# Recognition of L-rhamnose mutarotase by a nanobody

The target is an L-rhamnose mutarotase from the Terrabacteria group: MKIGLHTRLKPGAEERYEEYHRAVWPEVLEGIRRVGISKYVIFRDGLDLFHFIECDDYDHAIAELARSPLNQKWEAEMAPMTTVAHDFSGKGSDRMSLIFEL

The starting binder is a nanobody (VHH) of 120 residues: QVQLVESGGGVVQPGRSLRLSCAASGFTDSIRYIGWYRQAPGKQRELVASIIIPVDKINYADSVKGRFTISRDNSKNTMYLQMNSLKPEDTAVYYCATQTFRDGKTELYWGQGTQVTVSS

Folding the sequences together gives this model.
Amino acid sequence: MKIGLHTRLKPGAEERYEEYHRAVWPEVLEGIRRVGISKYVIFRDGLDLFHFIECDDYDHAIAELARSPLNQKWEAEMAPMTTVAHDFSGKGSDRMSLIFEL
Amino acid sequence: QVQLVESGGGVVQPGRSLRLSCAASGFTDSIRYIGWYRQAPGKQRELVASIIIPVDKINYADSVKGRFTISRDNSKNTMYLQMNSLKPEDTAVYYCATQTFRDGKTELYWGQGTQVTVSS
């Protein structure tokens, strides 16, 4: 399944956010793969972040990541830089509609 | 594309110190993450300390905070792990790791490891 997310940075956090994502902790990357995420891409336009995710079961993947102490630690590093964060609650407040696929 | 060689391991008594070194070669300009990991017999490999660069945010495992210090020498493409107040529980093979970033993609590289043994 293909998932689009929309999150948002605080003004001035752009460079620091990108620096962290050039150096994502290897164990975080491994954890993302372990929950069934096969592709994860982030685009930035100004303060807006657009995430593209491919996985078999996103609701399962997000539930496992929400319980992960490692993911919680990574998300704590992200929190100071965002005004709209990735939603791990399962409510999908960050989800975009998929309207076309070729 | 990046080669890593660890050194400085050995056998020491509890309470002593060791300094590990990791020399990087190859396409080192794209390195954005450096870290030390360890693996004890029968256990999973675990993070000890890491730095993300150029922001220089350091992360330590709780078990080594206050005893271990990660650092790097930019001019020599070398990173270090200073290990003070060593305990038998620190006995493991220590691995240097780096992640490169190019064109939106990361690649992870590992050294061959160096043995650290803390015993009386």

The site centres on a short target loop, Ala23, Val24 and Trp25, flanked by helical residues that include Glu19, Tyr20, Arg22, Pro26 and Glu27. Another helical stretch supplies Lys73 and Glu77. The nanobody meets this mixed hydrophobic and charged surface with its three binding loops, CDR1 to CDR3, and part of its framework. Numbering is sequential along each chain and follows no antibody convention.

All structures and changes in binding are computed from modelled interfaces, not measured. Each variant carries replacements in the binder and is compared with the reference, the best design so far, from which it is made.

## 1. Asn59→Ser

Asn59, in CDR2, forms a hydrogen bond with target Lys73. With serine in its place, predicted affinity falls, and the reference stands. The new residue cannot be positioned reliably, but its shorter side chain may fail to reach the lysine.

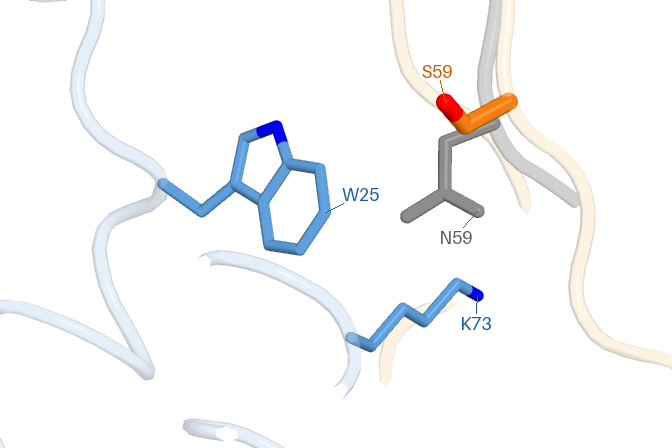
Asn59→Ser, with the old side chain in gray, the new one in orange, and target Trp25 and Lys73 in blue. These views use one predicted model apiece and draw its polar contacts as dashes; a bond that most other predictions lack is treated as absent in the text.

## 2. Asn59→Tyr

The same partner of target Lys73 now becomes tyrosine. Predicted affinity falls steeply, and Asn59 stays. Again the geometry is uncertain. Since both a smaller and a larger hydroxyl-bearing residue do worse, asparagine's particular reach and amide group probably matter more than polarity alone.

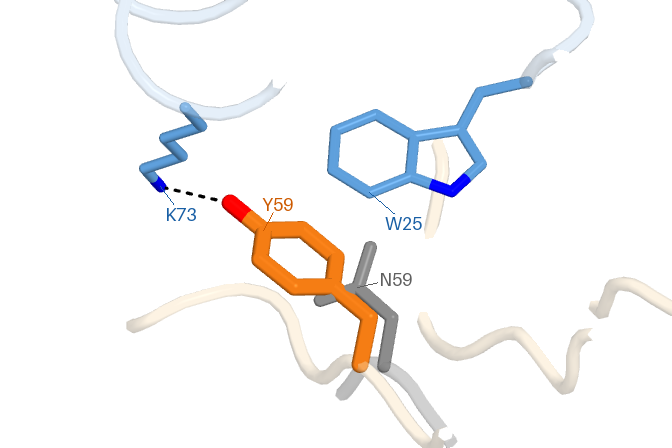
Asn59→Tyr beside target Trp25 and Lys73.

## 3. Tyr33→Arg

In CDR1, Tyr33 lies against target Trp25 and Pro26. Arginine brings a large fall in predicted affinity and is discarded. The model settles on no dependable arrangement. A flexible, charged chain is plausibly a poor substitute for an aromatic face against these largely nonpolar rings.

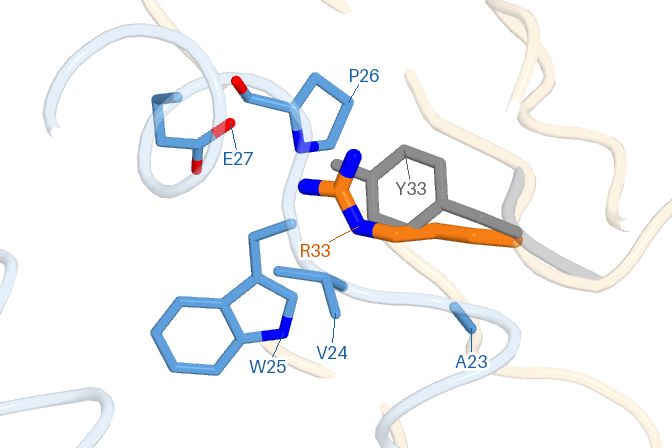
Tyr33→Arg, laid onto the reference pose, with target residues Ala23 through Glu27.

## 4. Phe101→Leu

Leucine replaces Phe101, a CDR3 residue that rests against target Arg22. Predicted affinity falls sharply, so phenylalanine remains. No trustworthy contacts are available to explain the result, although the branched shape of leucine may fit awkwardly beside the arginine.

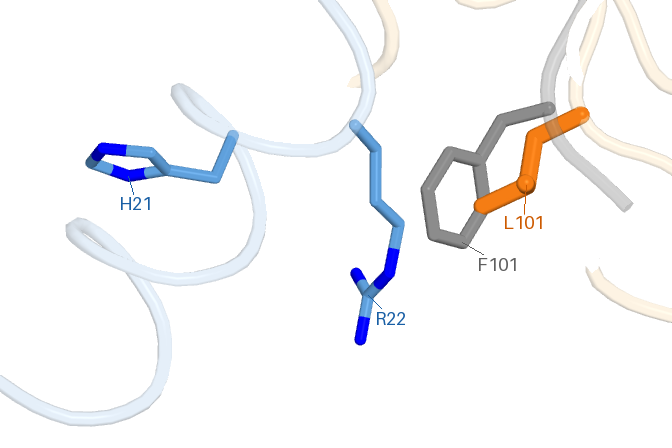
Phe101→Leu, superimposed on the reference pose, near target His21 and Arg22.

## 5. Phe101→Glu

The ring next to target Arg22 is exchanged for an acidic side chain. Predicted affinity is essentially unchanged, and the reference is kept. Glu101 also lies against Arg22. Charge attraction may compensate for the lost ring, although no salt bridge is seen. An aromatic face and a carboxylate can each complement arginine in a way that leucine cannot.

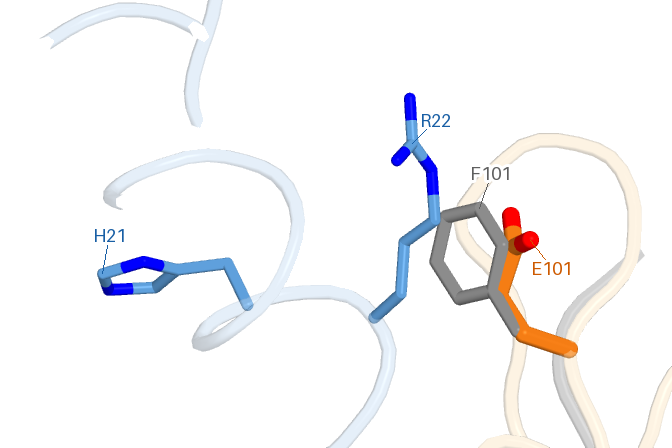
Phe101→Glu with target His21 and Arg22.

## 6. Arg32→Ile

Arg32 of CDR1 contacts target Arg22 and Ala23. When it becomes isoleucine, predicted affinity falls, and the variant is set aside.

Ile32 retains only Ala23, and contacts change elsewhere. Binder Tyr37 gains target Pro26, and binder Arg45 forms a salt bridge with target Glu30. However, binder Tyr33 loses target Trp25, while binder Ile52 trades target Tyr20 and Ala23 for Trp25. The losses at the centre appear to outweigh the gains.

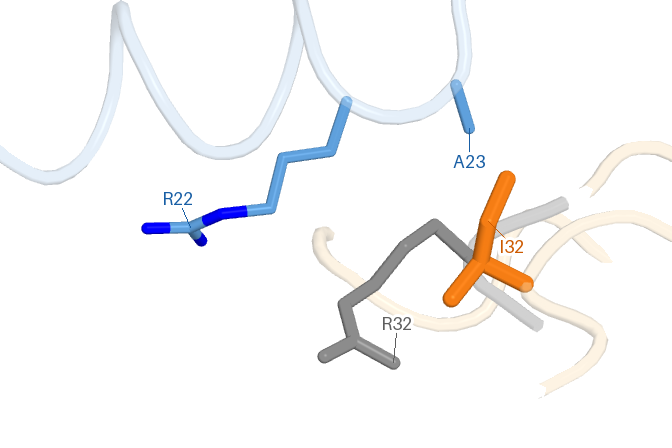
Arg32→Ile beside target Arg22 and Ala23.

## 7. Gln99→Tyr

Gln99, in CDR3, hydrogen-bonds to the backbone of target Val24 and touches Pro26. Tyrosine causes predicted affinity to fall a long way, so glutamine is retained. The ring's placement is unresolved. A backbone partner has little freedom to adjust, and the bulkier residue probably cannot reproduce the bond.

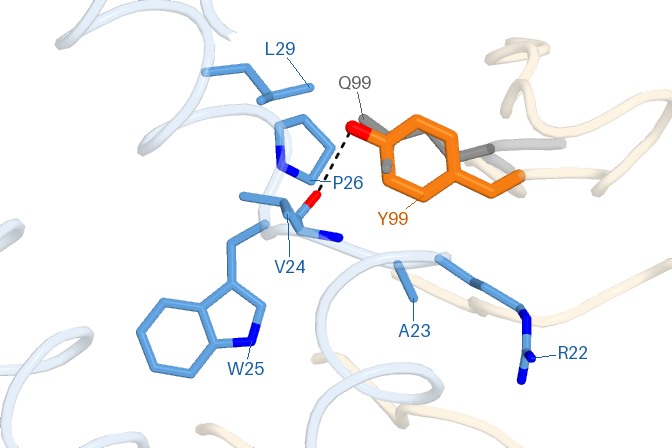
Gln99→Tyr among target residues Arg22 through Pro26 and Leu29.

## 8. Asp29→Glu

Binder Asp29, in CDR1, has no persistent contact with the target, and glutamate lengthens it by a methylene group. Predicted affinity rises, making this variant the reference.

Glu29 makes no lasting contact either. Elsewhere, binder Asn59 now meets target Trp25, and binder Tyr60 gains a backbone hydrogen bond with target Lys73. The effect may be indirect, through the seating of the nanobody, since nothing at position 29 itself explains it.

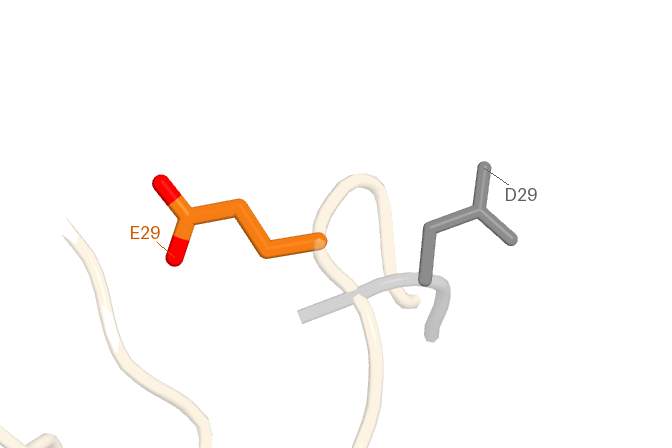
Asp29→Glu, with no target residue near enough to be drawn.

## 9. Tyr33→Val and Leu108→Phe

In the reference, Tyr33 touches target Ala23, Trp25 and Pro26, while Leu108 of CDR3 also meets Pro26. Replacing them with valine and phenylalanine produces a steep fall in predicted affinity, and neither is kept.

Val33 holds Ala23 and Pro26 but loses Trp25, and Phe108 contacts target Leu29 instead of Pro26. The binder shifts, breaking the hydrogen bond from its Tyr37 to target Glu27 and separating its Ile52 from target Tyr20 and Ala23. Redistributing bulk around Pro26 seems to unseat the interface, though neither replacement can be blamed individually.

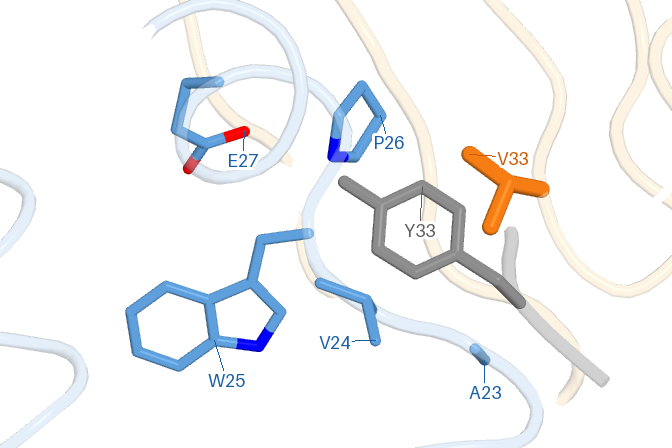
Tyr33→Val facing target residues Ala23 through Glu27.

## 10. Ile52→Tyr

Ile52, in CDR2, sits among target Tyr20, Ala23 and Trp25. With tyrosine here, predicted affinity falls far below that of the reference, which is retained. The model offers no reliable structure. A space suited to a compact hydrophobic side chain may be too tight for a phenol ring.

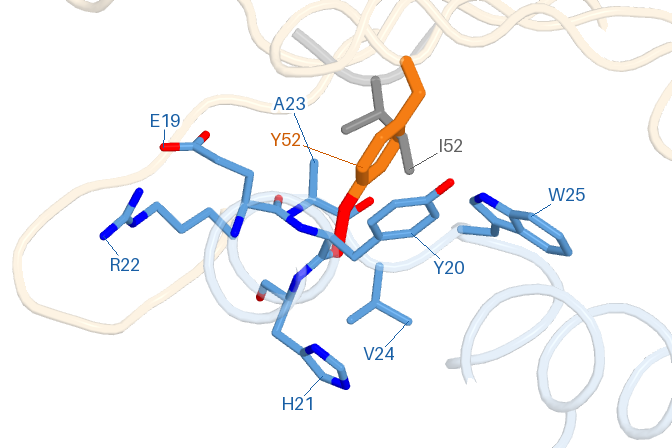
Ile52→Tyr with target residues Glu19 through Trp25.

## 11. Thr106→Ile

Thr106 of CDR3 only grazes target Arg22 and Leu29. On replacement by isoleucine, predicted affinity rises, and the variant becomes the reference.

Ile106 lies against target Arg22, Ala23, Val24 and Leu29. Isoleucine preserves the branching of threonine while dropping the hydroxyl and extending the hydrocarbon, so it probably fills a nonpolar patch that was loosely covered.

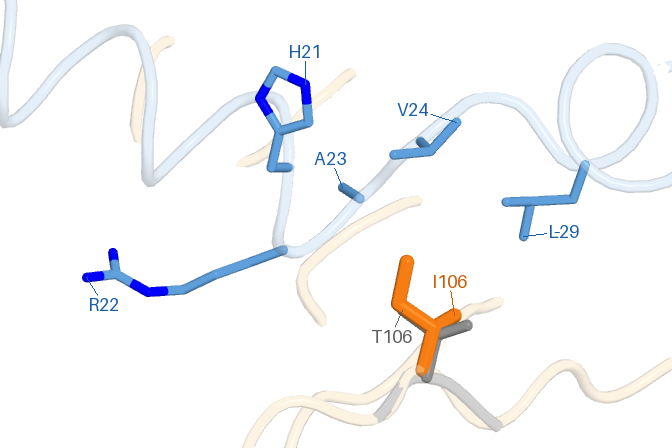
Thr106→Ile beside target His21, Arg22, Ala23, Val24 and Leu29.

## 12. Tyr33→Glu and Leu108→Phe

Glutamate replaces Tyr33, which contacts target Ala23, Trp25 and Pro26, and phenylalanine replaces Leu108 beside Pro26. Predicted affinity falls heavily, leaving the reference as it is. Neither new side chain can be located with confidence. Burying a carboxylate against the nonpolar loop is likely to be costly, but the larger residue at 108 may also contribute.

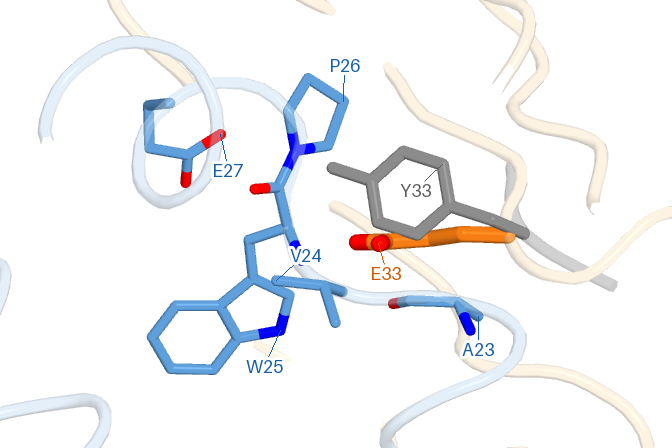
Tyr33→Glu, overlaid on the reference pose, with target residues Ala23 through Glu27.

## 13. Leu108→Thr

Here Leu108, the neighbour of target Pro26, is replaced alone by threonine. The result is a fall in predicted affinity, and leucine stays. Thr108 still touches Pro26, and binder Gln99 gains contact with target Ala23, so no lost partner accounts for the decline. The smaller, more polar residue may simply cover the proline less well.

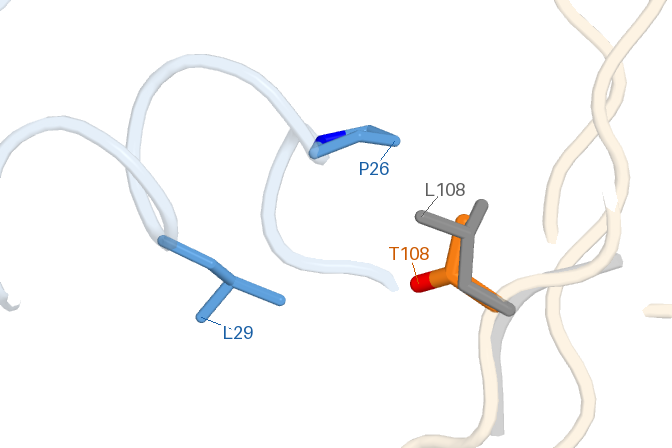
Leu108→Thr near target Pro26 and Leu29.

## 14. Pro54→Gly and Phe101→Tyr

Pro54 of CDR2, which rests against target Glu19, becomes glycine, while Phe101, beside target Arg22, becomes tyrosine. Predicted affinity rises, and both replacements pass into the reference.

Gly54 only brushes Glu19, and Tyr101 stays against Arg22. Binder Arg32 gains a salt bridge with Glu19, and binder Val55 reaches target Arg16 and Tyr20. In exchange, binder Tyr33 loses target Ala23, binder Ile106 loses target Leu29, and the backbone hydrogen bond between binder Tyr60 and target Lys73 disappears. Removing proline may let CDR2 settle differently, and tyrosine may suit the arginine better, but their contributions cannot be separated.

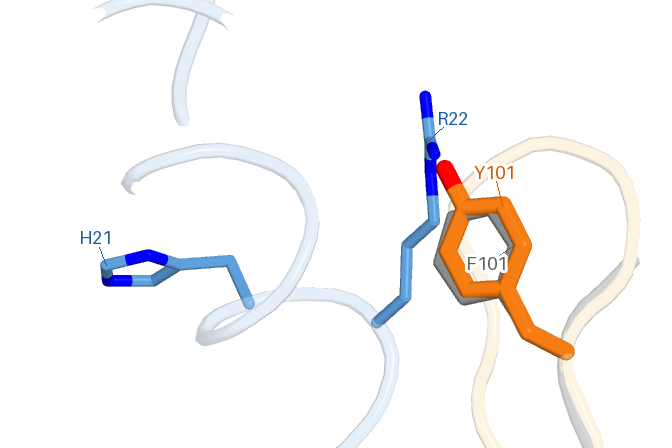
Phe101→Tyr beside target His21 and Arg22.

## 15. Tyr33→Leu and Leu108→Asp

Leucine takes the place of Tyr33, now against target Trp25 and Pro26, and aspartate that of Leu108, also against Pro26. There is a large fall in predicted affinity, and the pair is dropped.

Leu33 touches target Ala23, Trp25 and Pro26, whereas Asp108 makes only glancing contact with Pro26 and Leu29. Loss of hydrophobic cover at 108 is a plausible cause, though leucine may also be an inadequate stand-in for the ring at 33.

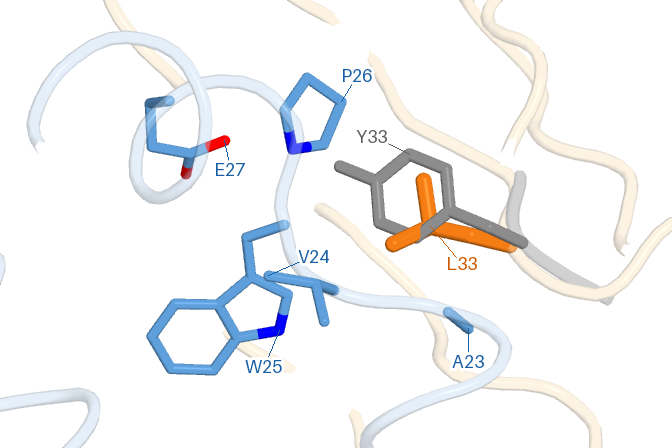
Tyr33→Leu with target residues Ala23 through Glu27.

## 16. Gly54→Ala

Alanine adds a methyl group to Gly54, which is in marginal contact with target Glu19. Predicted affinity holds about level, and the reference keeps glycine. Ala54 makes fuller contact with Glu19, suggesting that neither this contact nor the special flexibility of glycine is decisive.

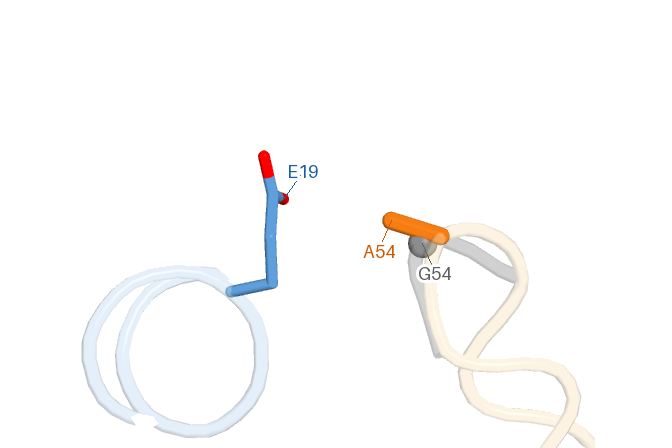
Gly54→Ala next to target Glu19.

## The resulting design

The best design is variant 14, which carries Asp29→Glu, Pro54→Gly, Phe101→Tyr and Thr106→Ile. Its predicted affinity is far above that of the starting nanobody, and its interface is modelled with confidence.

Its sequence is: QVQLVESGGGVVQPGRSLRLSCAASGFTESIRYIGWYRQAPGKQRELVASIIIGVDKINYADSVKGRFTISRDNSKNTMYLQMNSLKPEDTAVYYCATQTYRDGKIELYWGQGTQVTVSS

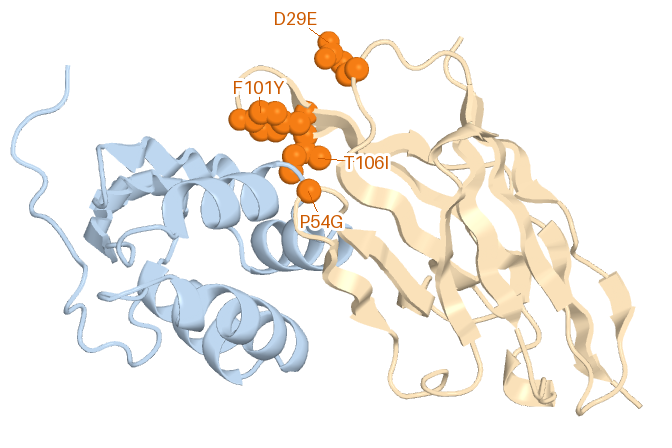
The whole final complex, with the target in pale blue, the binder in pale orange and side chains that differ from the start as orange spheres.

## What the target asks of a binder

The predictions favor close, largely nonpolar cover over the target from Ala23 to Pro26. On the binder, this means tyrosine at 33, isoleucine at 52 and 106, and leucine at 108. Of these, Ile106 is the gain traceable to a single replacement.

Around this core, the favored design matches polar groups to specific target partners: Gln99 to the Val24 backbone, Asn59 to Lys73, and Arg32 to Glu19. Binder Tyr37 and Lys57 pair with target Glu27 and Glu77, although neither is varied here. Opposite target Arg22, position 101 accepts an aromatic ring or glutamate. Glycine and alanine serve about equally at 54, with the gain from glycine seen only alongside Tyr101. Glutamate is preferred to aspartate at binder position 29, apparently indirectly.

The predictions argue against tyrosine at 52, 59 or 99, serine at 59, isoleucine at 32, leucine at 101, arginine at 33 and threonine at 108. Every joint replacement tried for binder Tyr33 and Leu108 sharply lowers predicted affinity, so the pair covering target Pro26 is best preserved.